Nanobody design against a DUF3088 domain-containing protein from Sphingomonas

The surface this nanobody covers is made mostly of loops, bordered by parts of a helix and a strand. Its middle combines small hydrophobic patches with asparagine and glutamine side chains, and arginines and aspartates lie around it. All structures and binding outcomes described here come from computation, and none has been measured.

Target sequence: MMRDRLFLLDPTFADPALPGRSFYCRDCVTIDGLLALFPQAAAGLDVIRVPYPRPRAAVVQAAGIANQNLPLLVFAQGADPTLADGRHGESWFAADLKTILRALHHRHGFPEAHP

Starting nanobody sequence: EVQLVESGGGLVQAGESLRLSCAASGSDGPISNFGWYRQPPGKQREGVAAIFDDGEAFYAESVKGRFAISKANAKNTVYLQMNSLRPEDTAVYYCKVKDRDGSYWGQGTQVTVSS

This is the structural model for those sequences.
Amino acid sequence: MMRDRLFLLDPTFADPALPGRSFYCRDCVTIDGLLALFPQAAAGLDVIRVPYPRPRAAVVQAAGIANQNLPLLVFAQGADPTLADGRHGESWFAADLKTILRALHHRHGFPEAHP
Amino acid sequence: EVQLVESGGGLVQAGESLRLSCAASGSDGPISNFGWYRQPPGKQREGVAAIFDDGEAFYAESVKGRFAISKANAKNTVYLQMNSLRPEDTAVYYCKVKDRDGSYWGQGTQVTVSS
Repeated sequence: MMRDRLFLLDPTFADPALPGRSFYCRDCVTIDGLLALFPQAAAGLDVIRVPYPRPRAAVVQAAGIANQNLPLLVFAQGADPTLADGRHGESWFAADLKTILRALHHRHGFPEAHP
Repeated sequence: EVQLVESGGGLVQAGESLRLSCAASGSDGPISNFGWYRQPPGKQREGVAAIFDDGEAFYAESVKGRFAISKANAKNTVYLQMNSLRPEDTAVYYCKVKDRDGSYWGQGTQVTVSS
């Protein structure tokens, strides 16, 4: 049985449109903070790092060509659609940060994001 | 709040063209991507085309070479040029826009292609 897959951009990356600079993804860093702070909850996730350039092949396969933004949480088989914001083939996923955070709370036991 | 106004749908004969447009307003910040999805009769909604903030565009295999997505950044408007339409392209077409805060969907516009 596969674990939920959590796709995150590489922690730092270059952008060819902005040469000579190093970046991080604001949304991914939020989730990286949760992984660092709550390692027992994080142990249930298969964390996959993705290089910045598109096409992001593993992401496209999991969520389709229109859903290449990161972070992305792809639910393991038998997912509850009420925690998802998208579907591709038989896979349900959360792609908006608010949806991802809610799904991490309910599926993996992370604390709730404060409103 | 992001508001989406879709237009351009209708009834056409096979082989003809349509151009869909979707104007986004009310975004507090930059739009990270626009997408077009469609829901054929009795089927699940599927991604058709997406264009990202750097201008990269991606297409479903079923529409490559026939459909072209483009955007007018000054107007926050995305277009879908649909050429060589087939009866299989019959669907409700939805615009989707993503900004930093979340994803937003248009109300949908019907495209019907008769043989």

Residues are numbered sequentially along each chain, without an antibody numbering scheme. The nanobody binds through its three variable loops, CDR1 to CDR3, and through its framework. Its CDR2 covers the target's Arg54 and the stretch from Ile65 to Gln68, CDR1 meets Asn69, and CDR3 reaches Asp96 and Arg26. Framework Tyr37 and Gln44 contact the target's Asn67 and Arg87, respectively. Each trial modifies the running best, initially the starting design, and is compared with it.

Trial 1. Binder Ser103, in CDR3, changes to Met, and predicted affinity falls. Serine hydrogen-bonds to the target's Asp96 through both backbone and side chain. Methionine keeps the backbone bond and packs against target Ala95, but has no hydroxyl, and binder Lys98 also loses its salt bridge to Asp96. These polar losses probably outweigh the added packing. Serine stays.

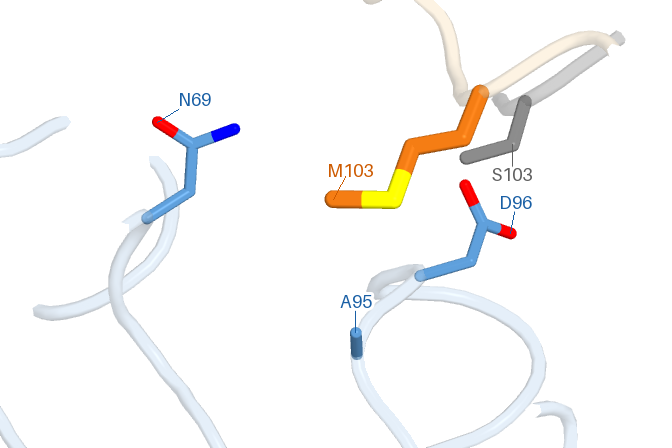
Ser103 to Met near target Asn69, Ala95 and Asp96, with the old side chain gray, the new one orange and target residues blue. In every panel, a dashed line is a polar contact in that particular model; the text follows the consensus of the predictions, so the two can differ.

Trial 2. With Ser103 changed to Asp, the design is expected to be a much weaker binder. No reliable bound arrangement emerges, so its contacts cannot be read. A likely cause is that a carboxylate replaces a hydrogen-bond donor right beside the target's negative Asp96. The starting design remains the running best.

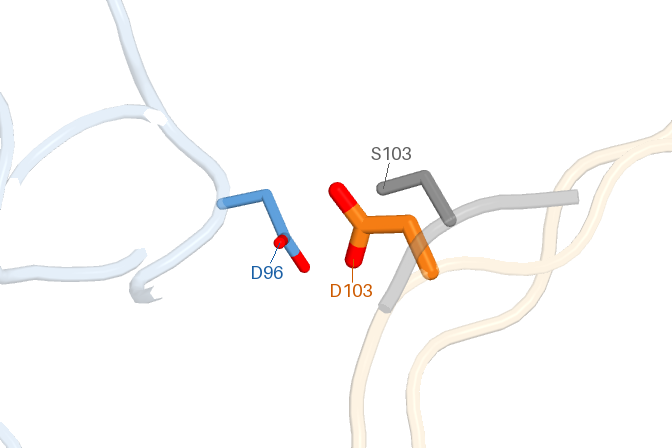
Ser103 to Asp beside target Asp96.

Trial 3. Binder Tyr59, in CDR2, changes to Thr, and the modelled interaction gets stronger. Both the large ring and the small threonine only graze the target's Ile65, so the contacts do not explain the gain. The Thr59 design becomes the running best.

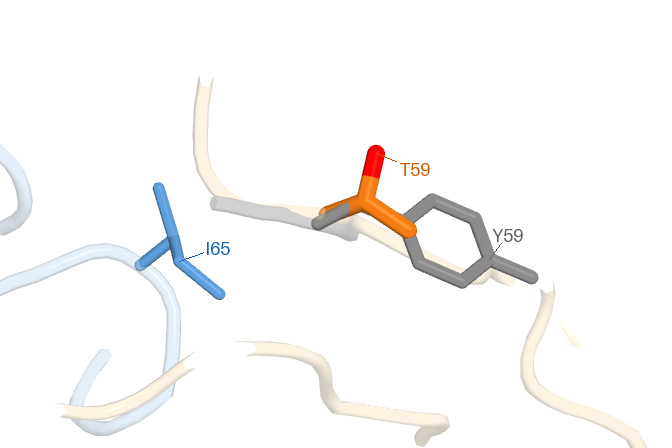
Tyr59 to Thr near target Ile65.

Trial 4. Three binder changes come together: Phe52 to Gln in CDR2, and Lys98 to Tyr and Gly102 to Ser in CDR3. Predicted affinity falls sharply, and the binder can no longer be placed with confidence. Gly102 makes little contact, but the variant gives up both the ring lying against target Arg54 and Gln68 and the positive charge paired with target Asp96. Either loss could matter, and the trial cannot separate them. None of the changes is kept.

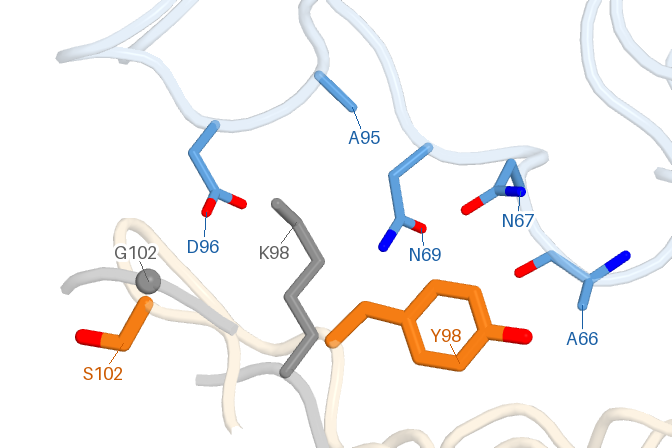
Lys98 to Tyr and Gly102 to Ser, with the variant laid onto the earlier design's pose, near target Ala66, Asn67, Asn69, Ala95 and Asp96.

Trial 5. Changing binder Thr59 to Ala leaves predicted affinity about the same. Alanine, like threonine, sits at the fringe of target Ile65, which suggests that the threonine hydroxyl contributes little to the interface. Thr59 is retained.

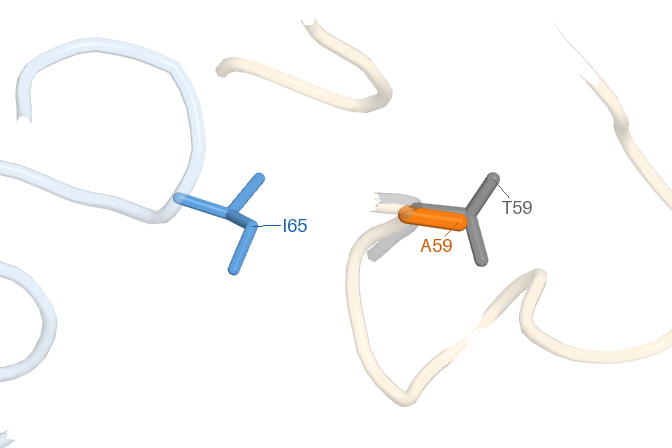
Thr59 to Ala near target Ile65.

Trial 6. Binder Lys98 changes to Met, and the design is predicted to bind far more weakly. Lysine lays its chain against target Asn69 and forms a salt bridge with Asp96. Methionine offers a similar flexible chain without the charge, and the model finds no dependable placement for the binder. This points to the charge as an important feature, and lysine stays.

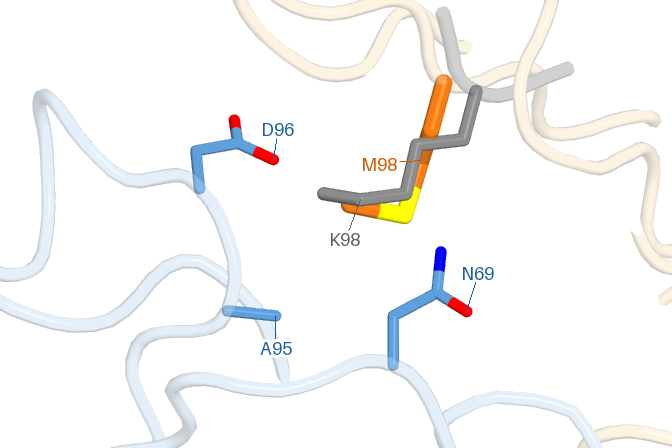
Lys98 to Met near target Asn69, Ala95 and Asp96.

Trial 7. When binder Gly102 changes to Arg, the modelled interaction gets weaker. Arginine might seem a natural partner for the target's Asp96, but it only brushes that residue, as glycine does. The contacts give no clear cause, although CDR3 may benefit from glycine's backbone freedom. The change is dropped.

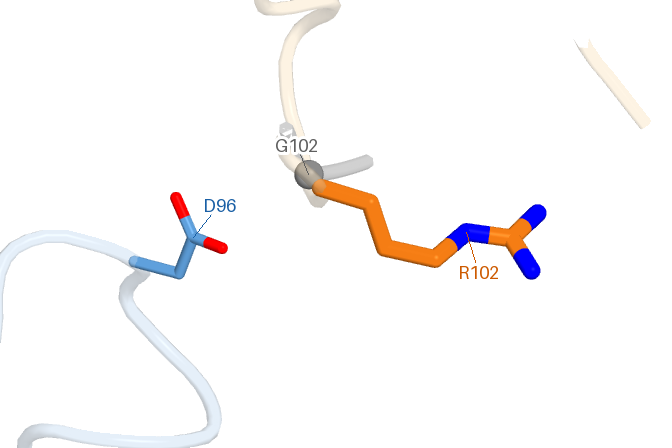
Gly102 to Arg near target Asp96.

Trial 8. Binder Phe58, in CDR2, changes to Gln, and the variant scores below the running best. Phenylalanine rests on target Arg54 and Pro55. Glutamine touches both and Ile65 too, but a polar amide is probably a poorer cover for this partly hydrophobic patch. Further away, binder Lys98 and Arg100 lose their packing against target Asn69 and Arg26. Phe58 stays.

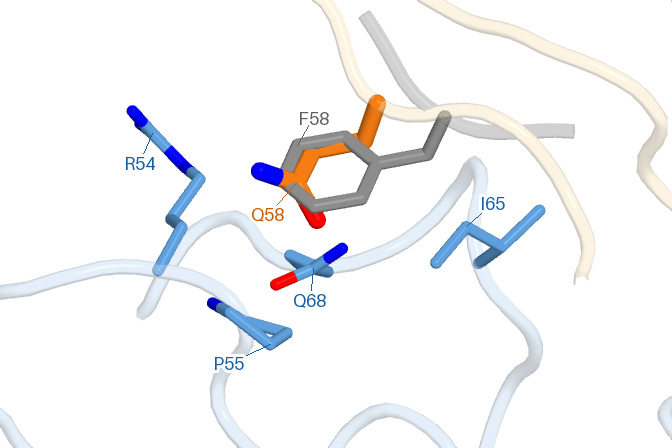
Phe58 to Gln near target Arg54, Pro55, Ile65 and Gln68.

Trial 9. Binder Ser103 changes to Arg, and predicted affinity falls steeply. Arginine keeps the backbone bond to target Asp96 and makes salt bridges with Asp85 and Asp96, while binder Gln44 loses a hydrogen bond to the backbone of target Gly89. These contacts hardly account for so large a fall. Perhaps a long side chain is costly to accommodate here, which would also fit the methionine result. Serine is kept.

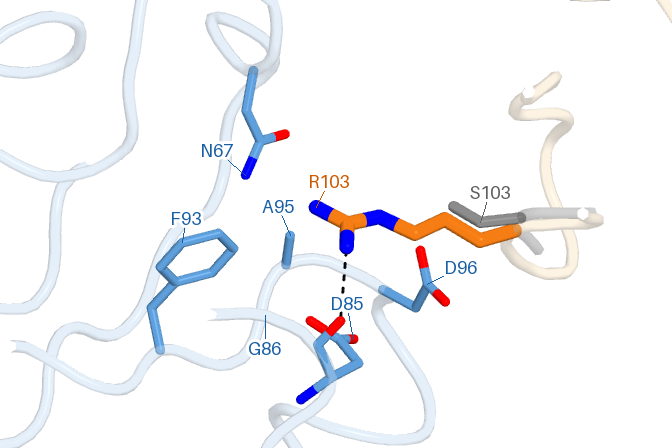
Ser103 to Arg among target Asn67, Asp85, Gly86, Phe93, Ala95 and Asp96.

Trial 10. The binder receives Ser32 to Arg in CDR1, with Ala50 to Ser and Thr59 to Ala in CDR2, and is expected to bind much more weakly. Arg32 gains a salt bridge to target Asp27, and Ser50 still lies against target Ala66, now bringing a hydroxyl to a nonpolar contact. Ala59 was neutral alone, so suspicion falls on the other two changes without singling out either. All three are discarded.

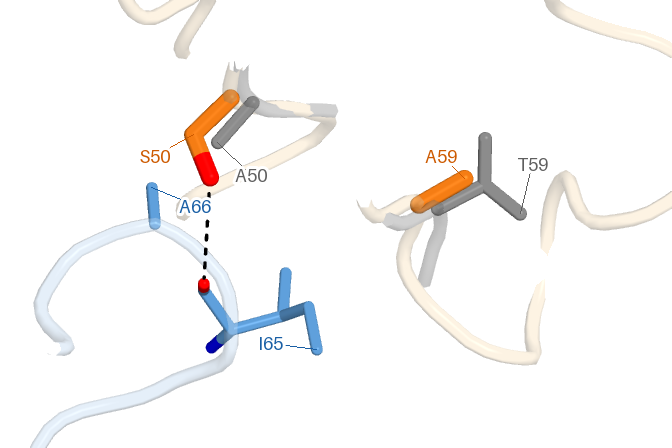
Ala50 to Ser and Thr59 to Ala near target Ile65 and Ala66.

Trial 11. Binder Asp53 to Ser and Phe58 to Tyr, both in CDR2, are combined with Ser103 to Asp. The modelled interaction gets far weaker, with no trustworthy bound structure. Asp103 had the same effect alone, probably by facing target Asp96 with a like charge, so little can be learned about the two changes near target Arg54. The running best is unchanged.

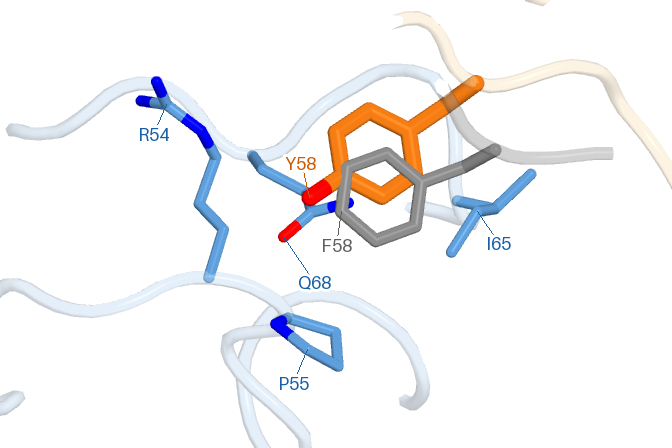
Phe58 to Tyr near target Arg54, Pro55, Ile65 and Gln68.

Trial 12. Changing binder Phe52 to Ile brings a large fall in predicted affinity. The phenyl ring lies against target Arg54 and Gln68, whereas the isoleucine variant has no well-defined position on the target. Hydrophobicity alone seems insufficient: the flat ends of arginine and glutamine side chains often favor an aromatic face over a branched chain. The change is not kept.

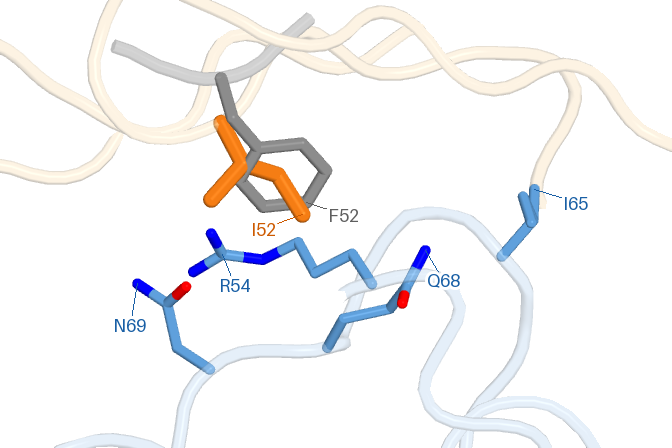
Phe52 to Ile near target Arg54, Ile65, Gln68 and Asn69.

Trial 13. Binder Phe52 changes to Tyr, and the design is predicted to bind more tightly. Tyrosine preserves the packing against target Arg54 and Gln68 and adds hydrogen bonds to the backbone of Ile65 and Gln68. In CDR1, binder Ser32 gains a bond to target Asn69, and Asn33 one to the backbone of Ala66. The new hydroxyl likely anchors the ring to the target loop. This is the new running best.

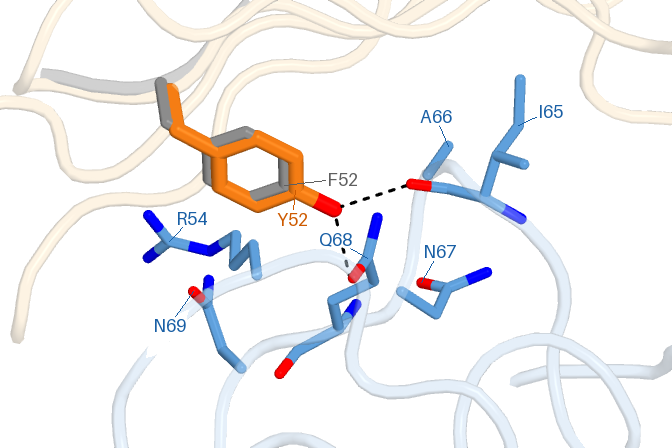
Phe52 to Tyr beside target Arg54 and the loop from Ile65 to Asn69.

Trial 14. With binder Asp54 changed to Tyr in CDR2, predicted affinity holds roughly steady. The salt bridge to target Arg54 disappears, while the tyrosine hydrogen-bonds to target Asp15 and packs against Asp15 and Ala17. One set of contacts appears to compensate for the other. Asp54 is carried forward.

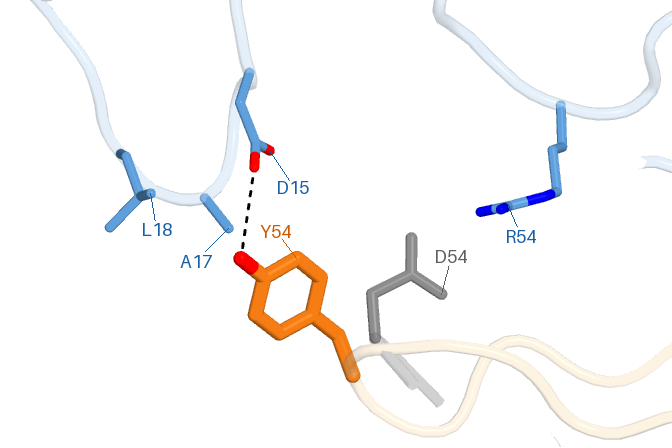
Asp54 to Tyr near target Asp15, Ala17, Leu18 and Arg54.

Trial 15. Binder Asp53 to Glu, Lys98 to Arg and Ser103 to Gly together score below the running best. Glu53 forms a salt bridge with target Arg54, and Arg98 keeps the one with Asp96. However, position 98 loses its hydrogen bond to the backbone of target Ala95, Gly103 holds Asp96 by its backbone alone, and binder Lys96 lets go of target Asn67. The thinner hydrogen-bond network may be responsible, though no single change can be blamed. None is kept.

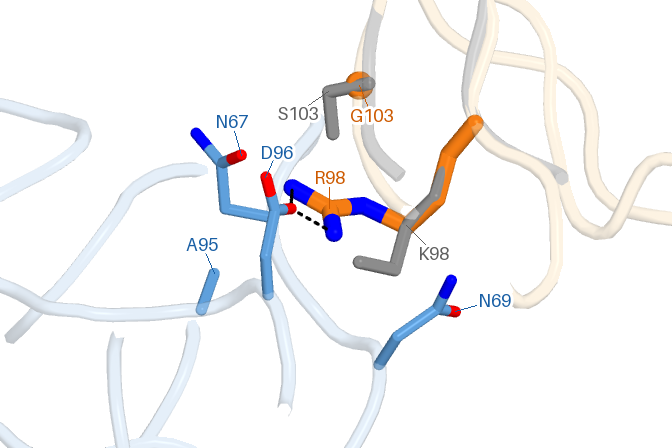
Lys98 to Arg and Ser103 to Gly near target Asn67, Asn69, Ala95 and Asp96.

Trial 16. The binder changes are Asn33 to Gly, Tyr52 to Asp and Asp53 to Ser, and the result is expected to be a far weaker binder. Its placement on the target is uncertain. The variant lacks both the amide that bonds to target Ala66 and Asn69 and the ring that packs against Arg54 and Gln68. Losing the ring may be enough, given the isoleucine result, but that is not isolated here. The running best stands.

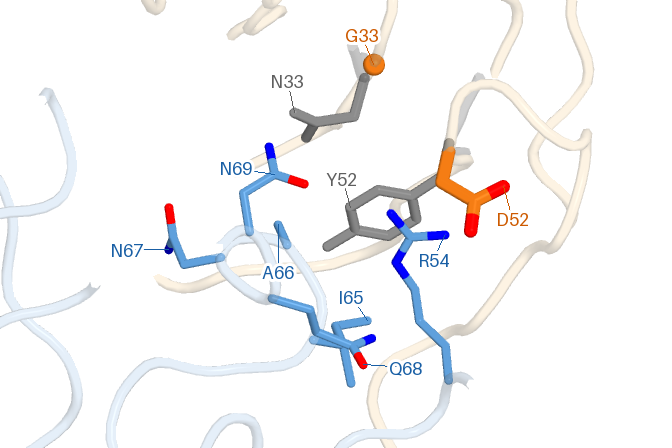
Tyr52 to Asp and Asn33 to Gly, with the variant laid onto the earlier design's pose, near target Arg54 and Ile65 to Asn69.

Trial 17. Binder Ala50 changes to Trp, and the modelled interaction gets much weaker. Alanine sits against target Ala66, and tryptophan extends the contact to Ile65. Binder Tyr52 and Asp53 also gain contacts, but framework Tyr37 loses its hold on target Ala66 and Asn67, and Asn33 loses its bond to the Ala66 backbone. The bulky ring probably crowds its neighbors away from the target loop. Alanine stays.

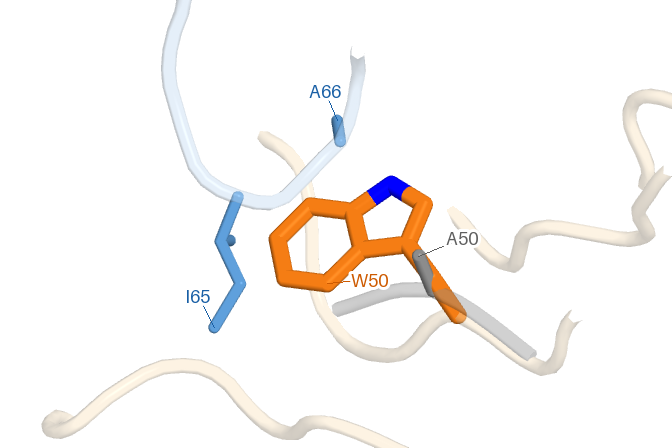
Ala50 to Trp against target Ile65 and Ala66.

Trial 18. Binder Ser32 to Leu in CDR1, Glu56 to Gln in CDR2 and Arg100 to Tyr in CDR3 are made together, and predicted affinity rises. Leu32 gives up a hydrogen bond to target Asn69, and Gln56 gives up a salt bridge to Arg54. Tyr100 packs against target Arg26, where arginine had placed a like charge, and Tyr52 extends its contacts to Ala66 and Asn69. Relief of charge repulsion is a plausible explanation, but no variant tests it alone. All three changes are kept.

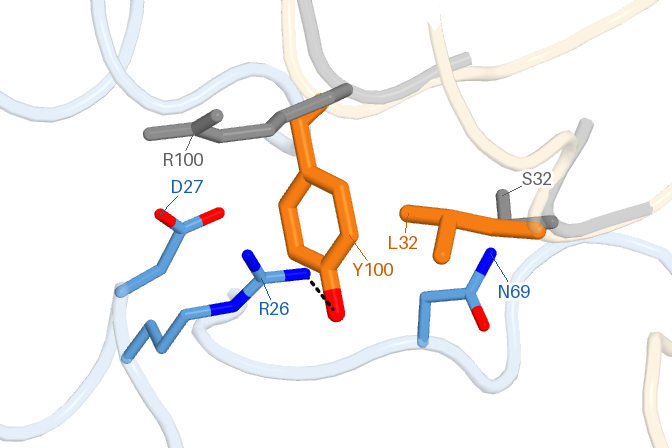
Arg100 to Tyr and Ser32 to Leu near target Arg26, Asp27 and Asn69.

The overall best design is the one from trial 18. It differs from the start by Ser32 to Leu, Phe52 to Tyr, Glu56 to Gln, Tyr59 to Thr and Arg100 to Tyr. It is predicted to bind far more tightly than the starting nanobody, and its interface is modelled with confidence.

Final nanobody sequence: EVQLVESGGGLVQAGESLRLSCAASGSDGPILNFGWYRQPPGKQREGVAAIYDDGQAFTAESVKGRFAISKANAKNTVYLQMNSLRPEDTAVYYCKVKDYDGSYWGQGTQVTVSS

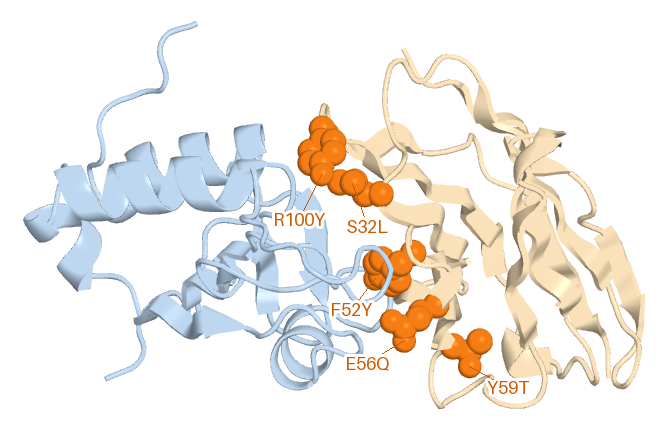
The whole final complex, with the target pale blue, the binder pale orange and side chains that differ from the start as orange spheres.

The predictions favor a binder that grips the target loop from Ile65 to Asn69. Binder position 52 does best as tyrosine, whose ring packs against target Arg54 and Gln68 while its hydroxyl can bond to the loop backbone. Position 50 favors a small nonpolar residue, and position 58 favors phenylalanine over glutamine against target Arg54 and Pro55. Binder Asn33, Tyr37, Gln44 and Lys96 supply further hydrogen bonds, although none is tested individually.

Around the target's Asp96, the predictions favor lysine at binder position 98, glycine at 102 and a small hydrogen-bond donor, serine, at 103. Tyrosine at 100 appears to suit target Arg26, with the caveat that it arrives alongside other changes. Binder positions 54 and 59 allow some variety. The changes to avoid are removing the ring at 52 or the charge at 98, adding bulk at 50, and placing an acid or a long side chain at 103. Extra salt bridges are no guarantee of higher predicted affinity, since several variants gain them and still score below the running best.